# Substitutions in a nanobody modelled against a halobacterial IS5 transposase

A lone histidine stood among the leucines and charged side chains of a mostly helical site on the target, an IS5-family transposase from Halobacteria. All structures and outcomes described here were computed, and none was verified by experiment.

Target sequence: MASLRRLAWMCRNLAKQHVDDPDVPAAPDGADGYAQWTQIALILFRVELEKSLRETEDYLNEMPGVLAVFDLDEAPHYSSFCRWENEYRMRELRRLLRA

Starting nanobody: QVQLQESGGGLVQAGGSLRLSCAASGNTSSINAYGWYRQAPGKEREFVAGISSRNTSYADSVKGRFTISRDNAKNTVYLQMNSLKPEDTAVYYCAALLLLEFRIYWGQGTQVTVSS

Modelled complex:
Amino acid sequence: MASLRRLAWMCRNLAKQHVDDPDVPAAPDGADGYAQWTQIALILFRVELEKSLRETEDYLNEMPGVLAVFDLDEAPHYSSFCRWENEYRMRELRRLLRA
Amino acid sequence: QVQLQESGGGLVQAGGSLRLSCAASGNTSSINAYGWYRQAPGKEREFVAGISSRNTSYADSVKGRFTISRDNAKNTVYLQMNSLKPEDTAVYYCAALLLLEFRIYWGQGTQVTVSS
Repeated sequence: MASLRRLAWMCRNLAKQHVDDPDVPAAPDGADGYAQWTQIALILFRVELEKSLRETEDYLNEMPGVLAVFDLDEAPHYSSFCRWENEYRMRELRRLLRA
Repeated sequence: QVQLQESGGGLVQAGGSLRLSCAASGNTSSINAYGWYRQAPGKEREFVAGISSRNTSYADSVKGRFTISRDNAKNTVYLQMNSLKPEDTAVYYCAALLLLEFRIYWGQGTQVTVSS
């Protein structure tokens, strides 16, 4: 059962619902130029897998079929996940406080 | 901490229509997006439709027949299903994305059966 690809598709679809520009290419500027939907999808993927940042990078690089779901040729560096998760958590806290 | 409750499933003849509802409770202000997914016996769960404040999208197999919408005052998301086919028979699940938690919450599902 190809459960990892299915999880990746779920994360991609939900992430794209959240952003203004869901059709922007996943990595238009390379390494740290990832689209918002891609960042969110990858964060969701990591959290649902319950894997560390480094384990998630390793998993993605070992599974080209899963990377392809995110429109990627290689996994982002694990430090990008750490930065993105902190940024999105803070954005969500600010959004909820303003509401 | 979000709870999702689907309703509106049932038996309908091919060509008919059905409207599913997904009522959200708990920390509903934190919900960023909703999705409808479905799972037929012996098959994998698949995306049907999604909605947020910004976008809607549909699986190719349901475009033109299904419409997702939301009522923010009632914290409820709907799936209007028209021109139903036997292939649409499945348990339909509501999902909610919460980015503050980086979590996806699921409902219990509602059965839709389309007879030929």

Numbering is sequential along each chain and follows no antibody scheme. The nanobody met the target through its three binding loops (CDR1, CDR2 and CDR3) and part of its framework. Every substitution was made in the nanobody, and each step was compared with the parent, the best design up to that point.

## 1. Gly50→Tyr

Gly50→Tyr in CDR2 was computed to be favorable. Glycine had only grazed target Gln17, whereas tyrosine lay against Leu14, Gln17 and His18 and hydrogen-bonded to the histidine. Nanobody Tyr37 also gained a hydrogen bond to target Asn13, although Ser52 lost its bond to the target backbone. The ring probably filled vacant space while supplying a polar partner for His18, and it was carried forward.

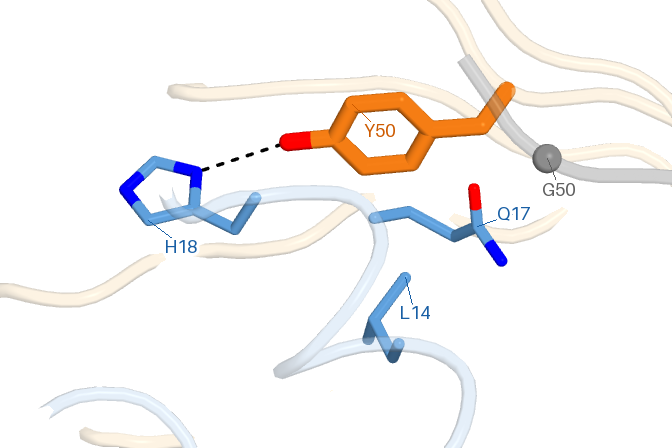
Gly50→Tyr beside target Leu14, Gln17 and His18, with the old side chain gray, the new one orange and target residues blue. Dashes in these pictures mark polar contacts in a single prediction; a bond that most other predictions lack is treated as absent in the text.

## 2. Tyr50→Ser

At the same position, Tyr50→Ser was predicted to be damaging. Serine touched and hydrogen-bonded to target Gln17 but reached neither Leu14 nor His18. A hydroxyl on a short side chain apparently could not replace the ring, and tyrosine stayed.

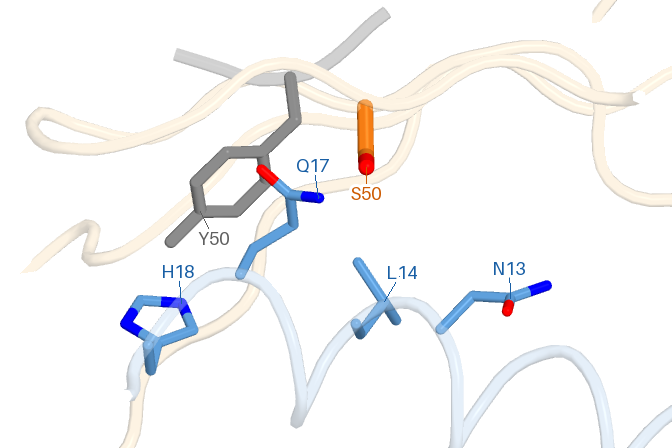
Tyr50→Ser with target Asn13, Leu14, Gln17 and His18.

## 3. Ser29→Asp + Tyr50→Gly + Ser53→Asp + Leu100→Ile

This combination was computed to be unfavorable and was discarded. Asp29 made a backbone hydrogen bond to target Arg95, Asp53 had no lasting contact, and Ile100 added Leu96 to that position's partners, Glu92 and Leu93. Gly50 surrendered the tyrosine's contacts, a plausible cause given step 1.

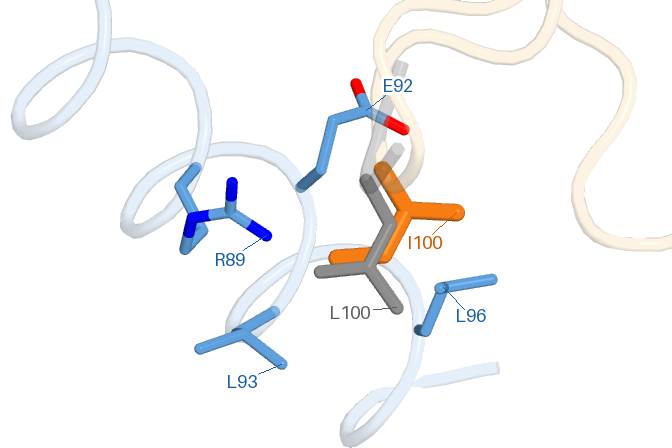
Leu100→Ile with target Arg89, Glu92, Leu93 and Leu96.

## 4. Phe102→Leu

In CDR3, Phe102→Leu was predicted to be advantageous. Leucine kept the contacts with target Ile43, Val47, Glu85 and Arg89 and gave up the one with Tyr88. No new contact explained the gain, although a smaller, flexible hydrophobic side chain may have fitted more easily between these helical residues. Leu102 entered the parent.

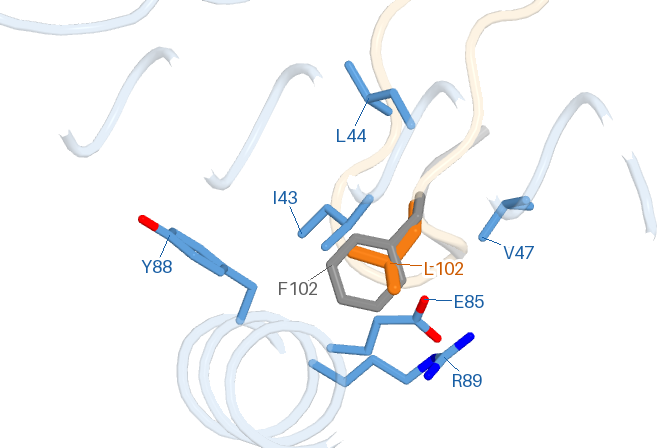
Phe102→Leu among target Ile43, Leu44, Val47, Glu85, Tyr88 and Arg89.

## 5. Ile104→Trp

Ile104→Trp in CDR3 was computed to be strongly unfavorable. Isoleucine had rested on target Leu14 and Leu44, with its backbone hydrogen-bonded to Glu48. With tryptophan, no reliable binding mode emerged, perhaps because the indole was too bulky for this patch. Isoleucine was retained.

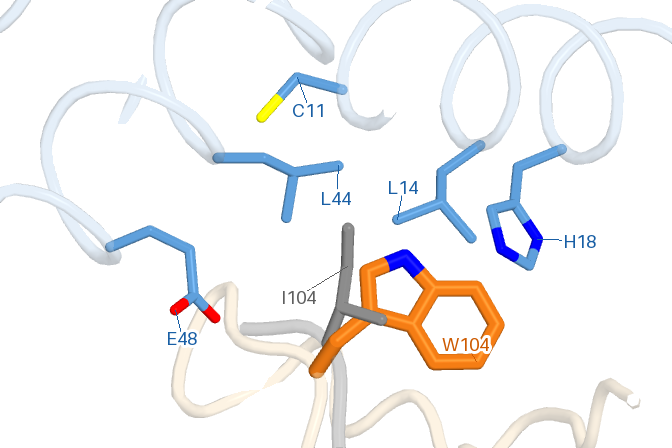
Ile104→Trp near target Cys11, Leu14, His18, Leu44 and Glu48.

## 6. Ser57→Glu + Leu99→Phe + Leu100→Arg + Leu102→Tyr

Together, these substitutions were predicted to be severely damaging and were rejected. In the parent, Ser57 hydrogen-bonded to target Gln17, Leu99 lay against His18 and Glu92, and Leu100 and Leu102 made the contacts described above. The variant could not be placed with confidence. Added bulk or charge might have been responsible, but no single change could be blamed.

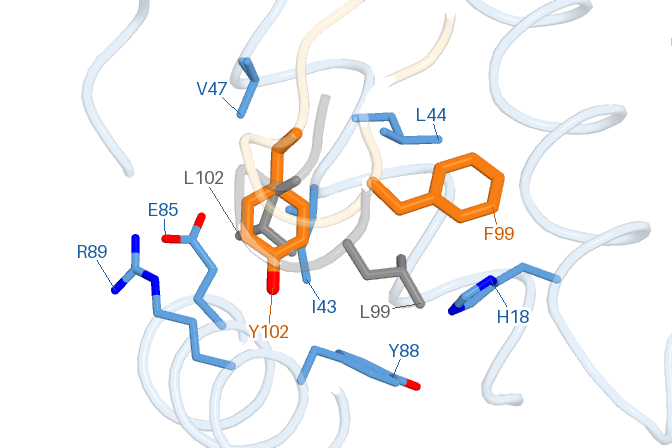
Leu102→Tyr and Leu99→Phe with target His18, Ile43, Leu44, Val47, Glu85, Tyr88 and Arg89.

## 7. Tyr50→Gly + Leu100→Arg

The pair Tyr50→Gly + Leu100→Arg was computed to be highly unfavorable and was dropped. It removed the ring from target His18 and put a charge where leucine had covered Glu92 and Leu93, leaving no dependable model of the complex. Earlier Gly50 designs had still docked, which cast suspicion on arginine without isolating its effect.

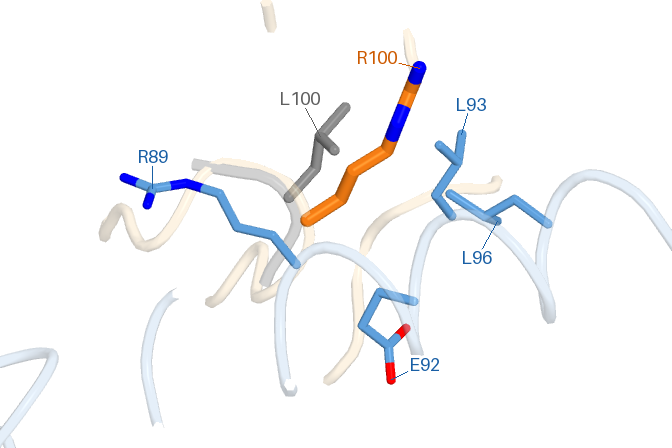
Leu100→Arg with target Arg89, Glu92, Leu93 and Leu96.

## 8. Tyr50→Arg

On its own, Tyr50→Arg was predicted to be very damaging, and the nanobody's placement became uncertain. Arginine has reach and can donate hydrogen bonds, but its charged, flexible chain was probably a poor substitute for a flat ring against target Leu14 and His18. The parent was kept.

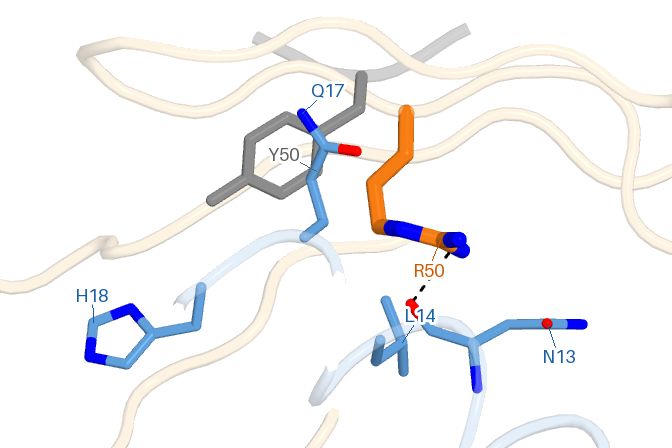
Tyr50→Arg with target Asn13, Leu14, Gln17 and His18.

## 9. Ile104→Arg

Ile104→Arg was computed to be sharply unfavorable and was not adopted. Although target Glu48 offered a possible charge partner, no credible complex resulted. Alongside step 5, this suggested that the surface of Leu14 and Leu44 preferred a compact nonpolar side chain.

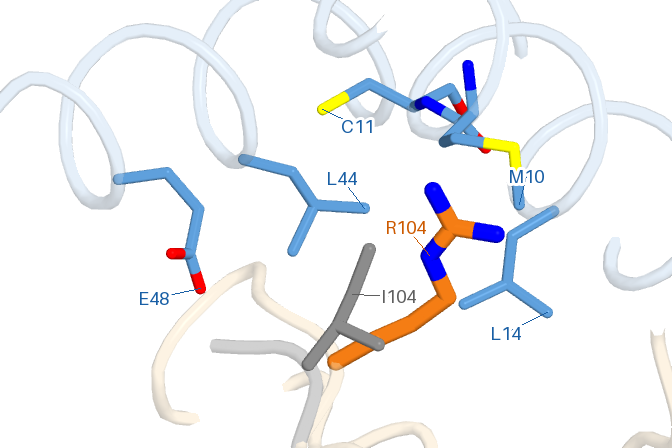
Ile104→Arg, overlaid on the earlier design's pose, with target Met10, Cys11, Leu14, Leu44 and Glu48.

## 10. Ser29→Leu + Leu98→Val

Ser29→Leu in CDR1 with Leu98→Val in CDR3 was predicted to be advantageous, and both were carried forward. Serine had brushed target Leu96, and leucine brushed Arg95 as well, while neither residue at position 98 held a contact. The salt bridge from nanobody Glu44 to target Arg6 disappeared. These contacts did not explain the improvement.

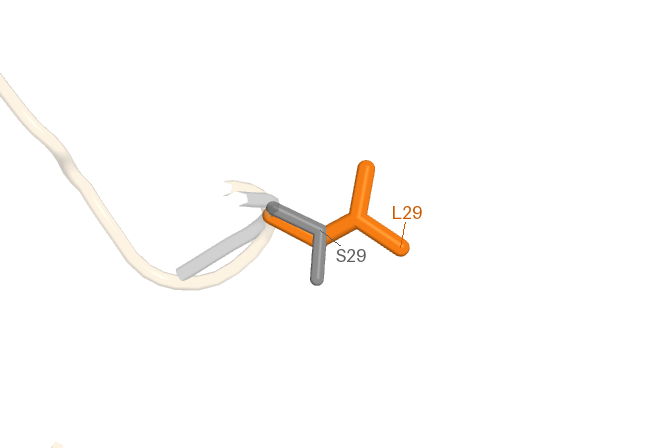
Ser29→Leu, with no target residue near enough to be shown.

## 11. Tyr50→Pro + Leu100→Trp + Arg103→Ser + Ile104→Pro

This set was computed to be deeply unfavorable and was abandoned. No trustworthy arrangement was found after the loss of Tyr50, Leu100 and Ile104, which had all pressed against the target, and Arg103, which had only skirted it. Proline lacks a backbone hydrogen-bond donor and may also have distorted the nanobody's strands.

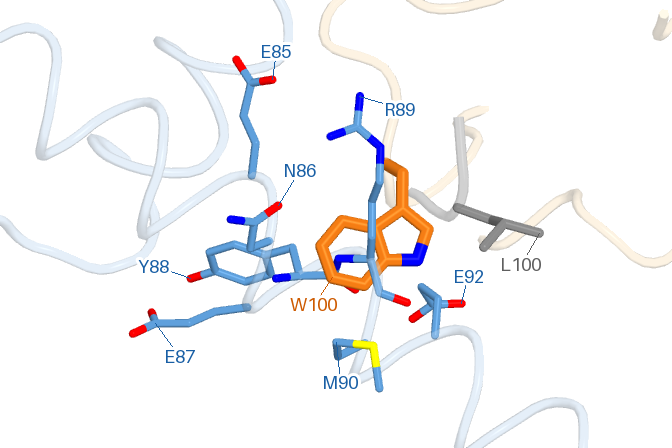
Leu100→Trp, overlaid on the earlier design's pose, with target Glu85 through Met90 and Glu92.

## 12. Asn55→Ser

Asn55→Ser in CDR2 was predicted to be tolerated, with no clear gain. Asparagine had made only a glancing contact with target Gln17 and serine made no steady one, so little was presumably at stake. The parent stood.

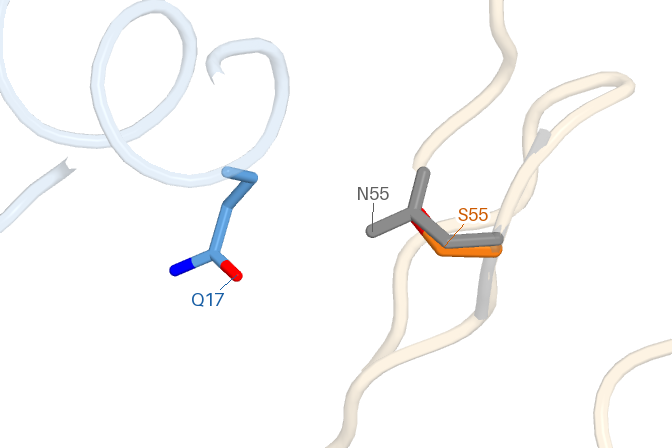
Asn55→Ser near target Gln17.

## 13. Thr56→Ile

The neighboring Thr56→Ile was computed to be neutral and was not retained. Neither side chain engaged the target. The bridge from nanobody Glu44 to target Arg6 returned without evident benefit.

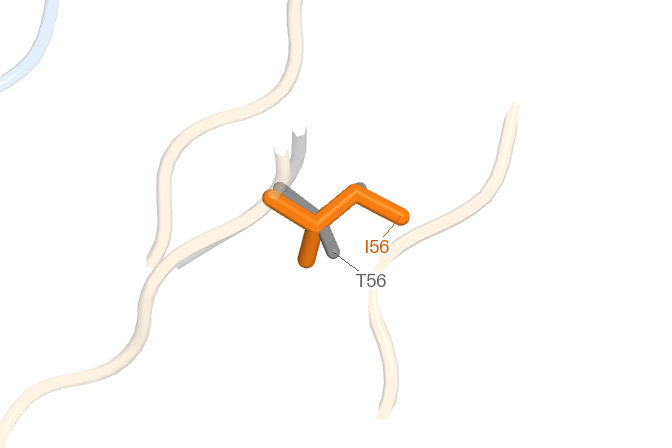
Thr56→Ile, with no target residue within drawing distance.

## 14. Asn55→Val + Glu101→Asp + Leu102→Val + Ile104→Leu

These substitutions were predicted to be strongly damaging and were set aside. Positions 55 and 101 remained peripheral, but Val102 lost target Glu85. Leu104 kept Leu14 and made a backbone hydrogen bond to Glu48 while losing Cys11 and Leu44. Nanobody Tyr37 and Phe47 also let go of target Asn13. Even conservative exchanges, made together, seemed to loosen the fit.

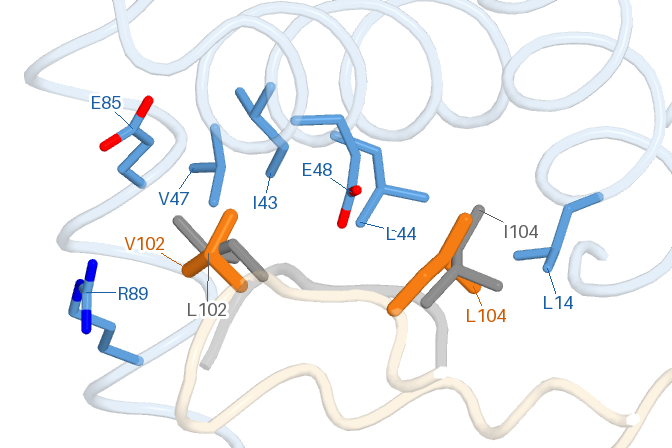
Leu102→Val and Ile104→Leu with target Leu14, Ile43, Leu44, Val47, Glu48, Glu85 and Arg89.

## 15. Ile51→Trp + Asn55→Ser + Thr56→Ile + Glu101→Asp

This combination was computed to be favorable and became the parent. Positions 51 and 56 stayed clear of the target, while 55 and 101 still only grazed Gln17 and Val47, respectively. The unchanged nanobody Arg103, however, formed a salt bridge with target Glu48, suggesting an indirect benefit. Ser55 and Ile56 had each been neutral alone, but the contributions here could not be separated.

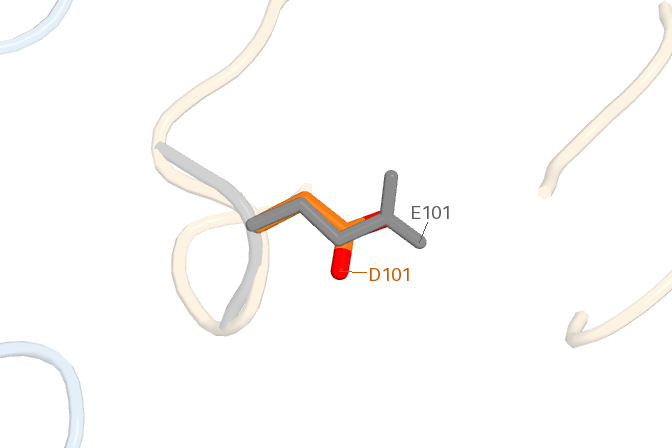
Glu101→Asp, with no target residue close enough to appear.

## 16. Leu29→Phe + Ser57→Trp

Leu29→Phe + Ser57→Trp was predicted to be damaging, and the parent was retained. Phe29 settled against target Leu96, and Trp57 lay on Gln17 without serine's hydrogen bond. In the framework, Tyr37 lost target Asn13 and Arg45 lost Met10. These losses may have outweighed the new aromatic contacts.

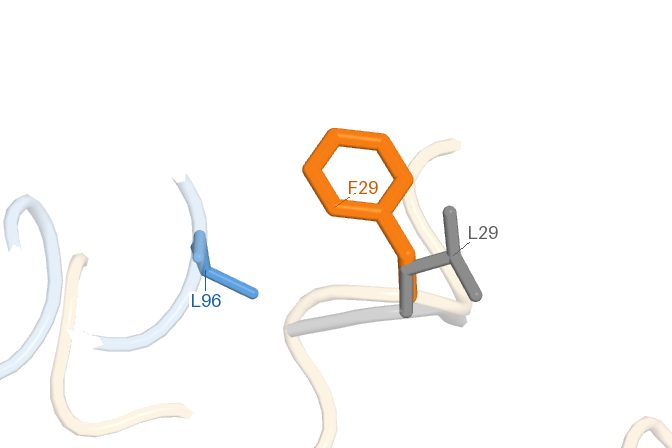
Leu29→Phe beside target Leu96.

## 17. Tyr50→Gly + Leu100→Ser + Arg103→Lys + Ile104→Leu

Made at once, these changes were computed to be severely unfavorable and were rejected. They replaced the nanobody's partners for target His18, Leu93, Glu48 and Leu44, respectively, and no convincing complex remained. The loss of nonpolar surface at positions 50 and 100 was a possible cause.

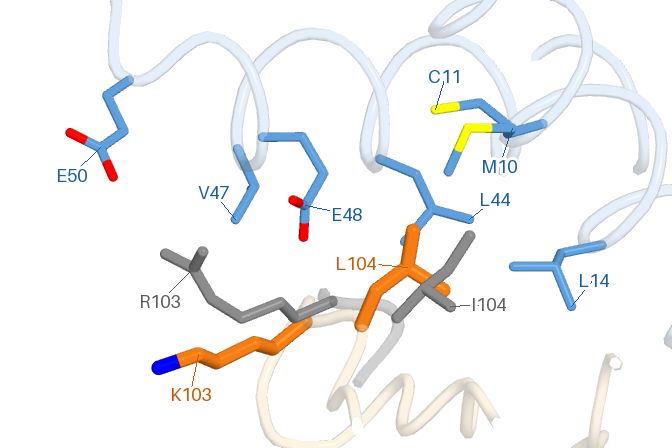
Ile104→Leu and Arg103→Lys with target Met10, Cys11, Leu14, Leu44, Val47, Glu48 and Glu50.

## 18. Tyr50→Gly + Arg54→Val + Ser55→Gly + Arg103→Lys

This group was predicted to be highly damaging and was discarded. Val54 touched target Val19 but lost arginine's salt bridge with Asp20, and Lys103 did not sustain the bridge to Glu48. Gly55 and the unchanged Ser52 gained backbone-mediated hydrogen bonds to target Gln17, which apparently could not offset losing both bridges and the tyrosine ring.

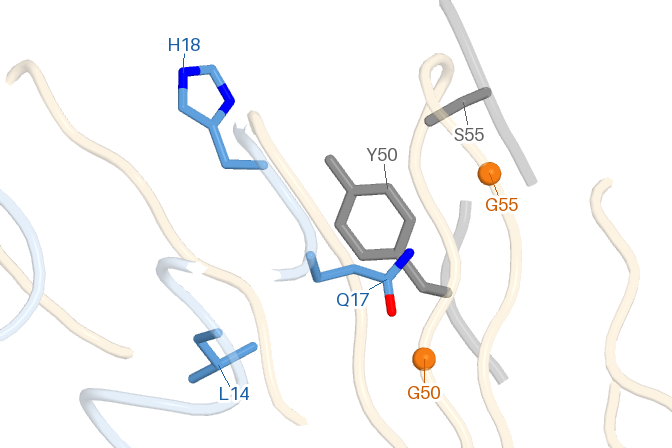
Tyr50→Gly and Ser55→Gly with target Leu14, Gln17 and His18.

## Final design and preferences of the site

The best design came from step 15. It carried Ser29→Leu + Gly50→Tyr + Ile51→Trp + Asn55→Ser + Thr56→Ile + Leu98→Val + Glu101→Asp + Phe102→Leu and was computed to be far more favorable than the start, with a confidently modelled interface.

Final nanobody: QVQLQESGGGLVQAGGSLRLSCAASGNTLSINAYGWYRQAPGKEREFVAYWSSRSISYADSVKGRFTISRDNAKNTVYLQMNSLKPEDTAVYYCAALVLLDLRIYWGQGTQVTVSS

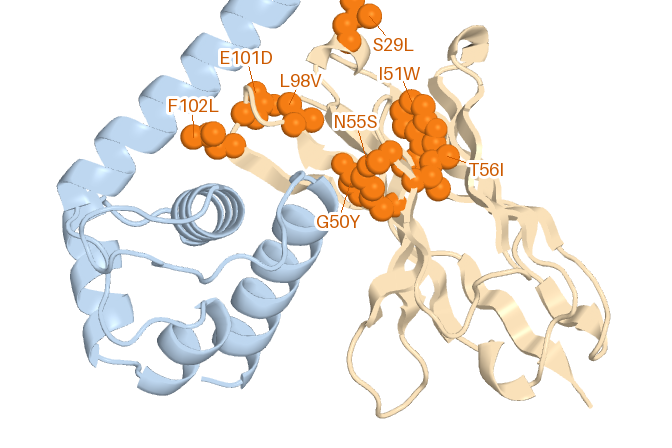
The final complex, with the target pale blue, the nanobody pale orange and side chains that differ from the start as orange spheres.

The predictions favored tyrosine at nanobody position 50, covering target Leu14, Gln17 and His18 and hydrogen-bonding to the histidine. In CDR3 they favored medium-sized aliphatic side chains: Leu102 against target Ile43 and Val47, and Ile104 against Leu14 and Leu44. Leu97, Leu99 and Leu100 extended this packing, although none was varied alone.

The favored design also paired nanobody Arg54 with target Asp20, Arg103 with Glu48 and Ser57 with Gln17, while its framework covered Met10 and Asn13. Positions 55 and 56 accepted the single changes tried. The predictions argued against glycine, serine or arginine at position 50, against tryptophan or arginine at 104 and, less certainly, against arginine at 100 or changing several packed CDR3 residues at once.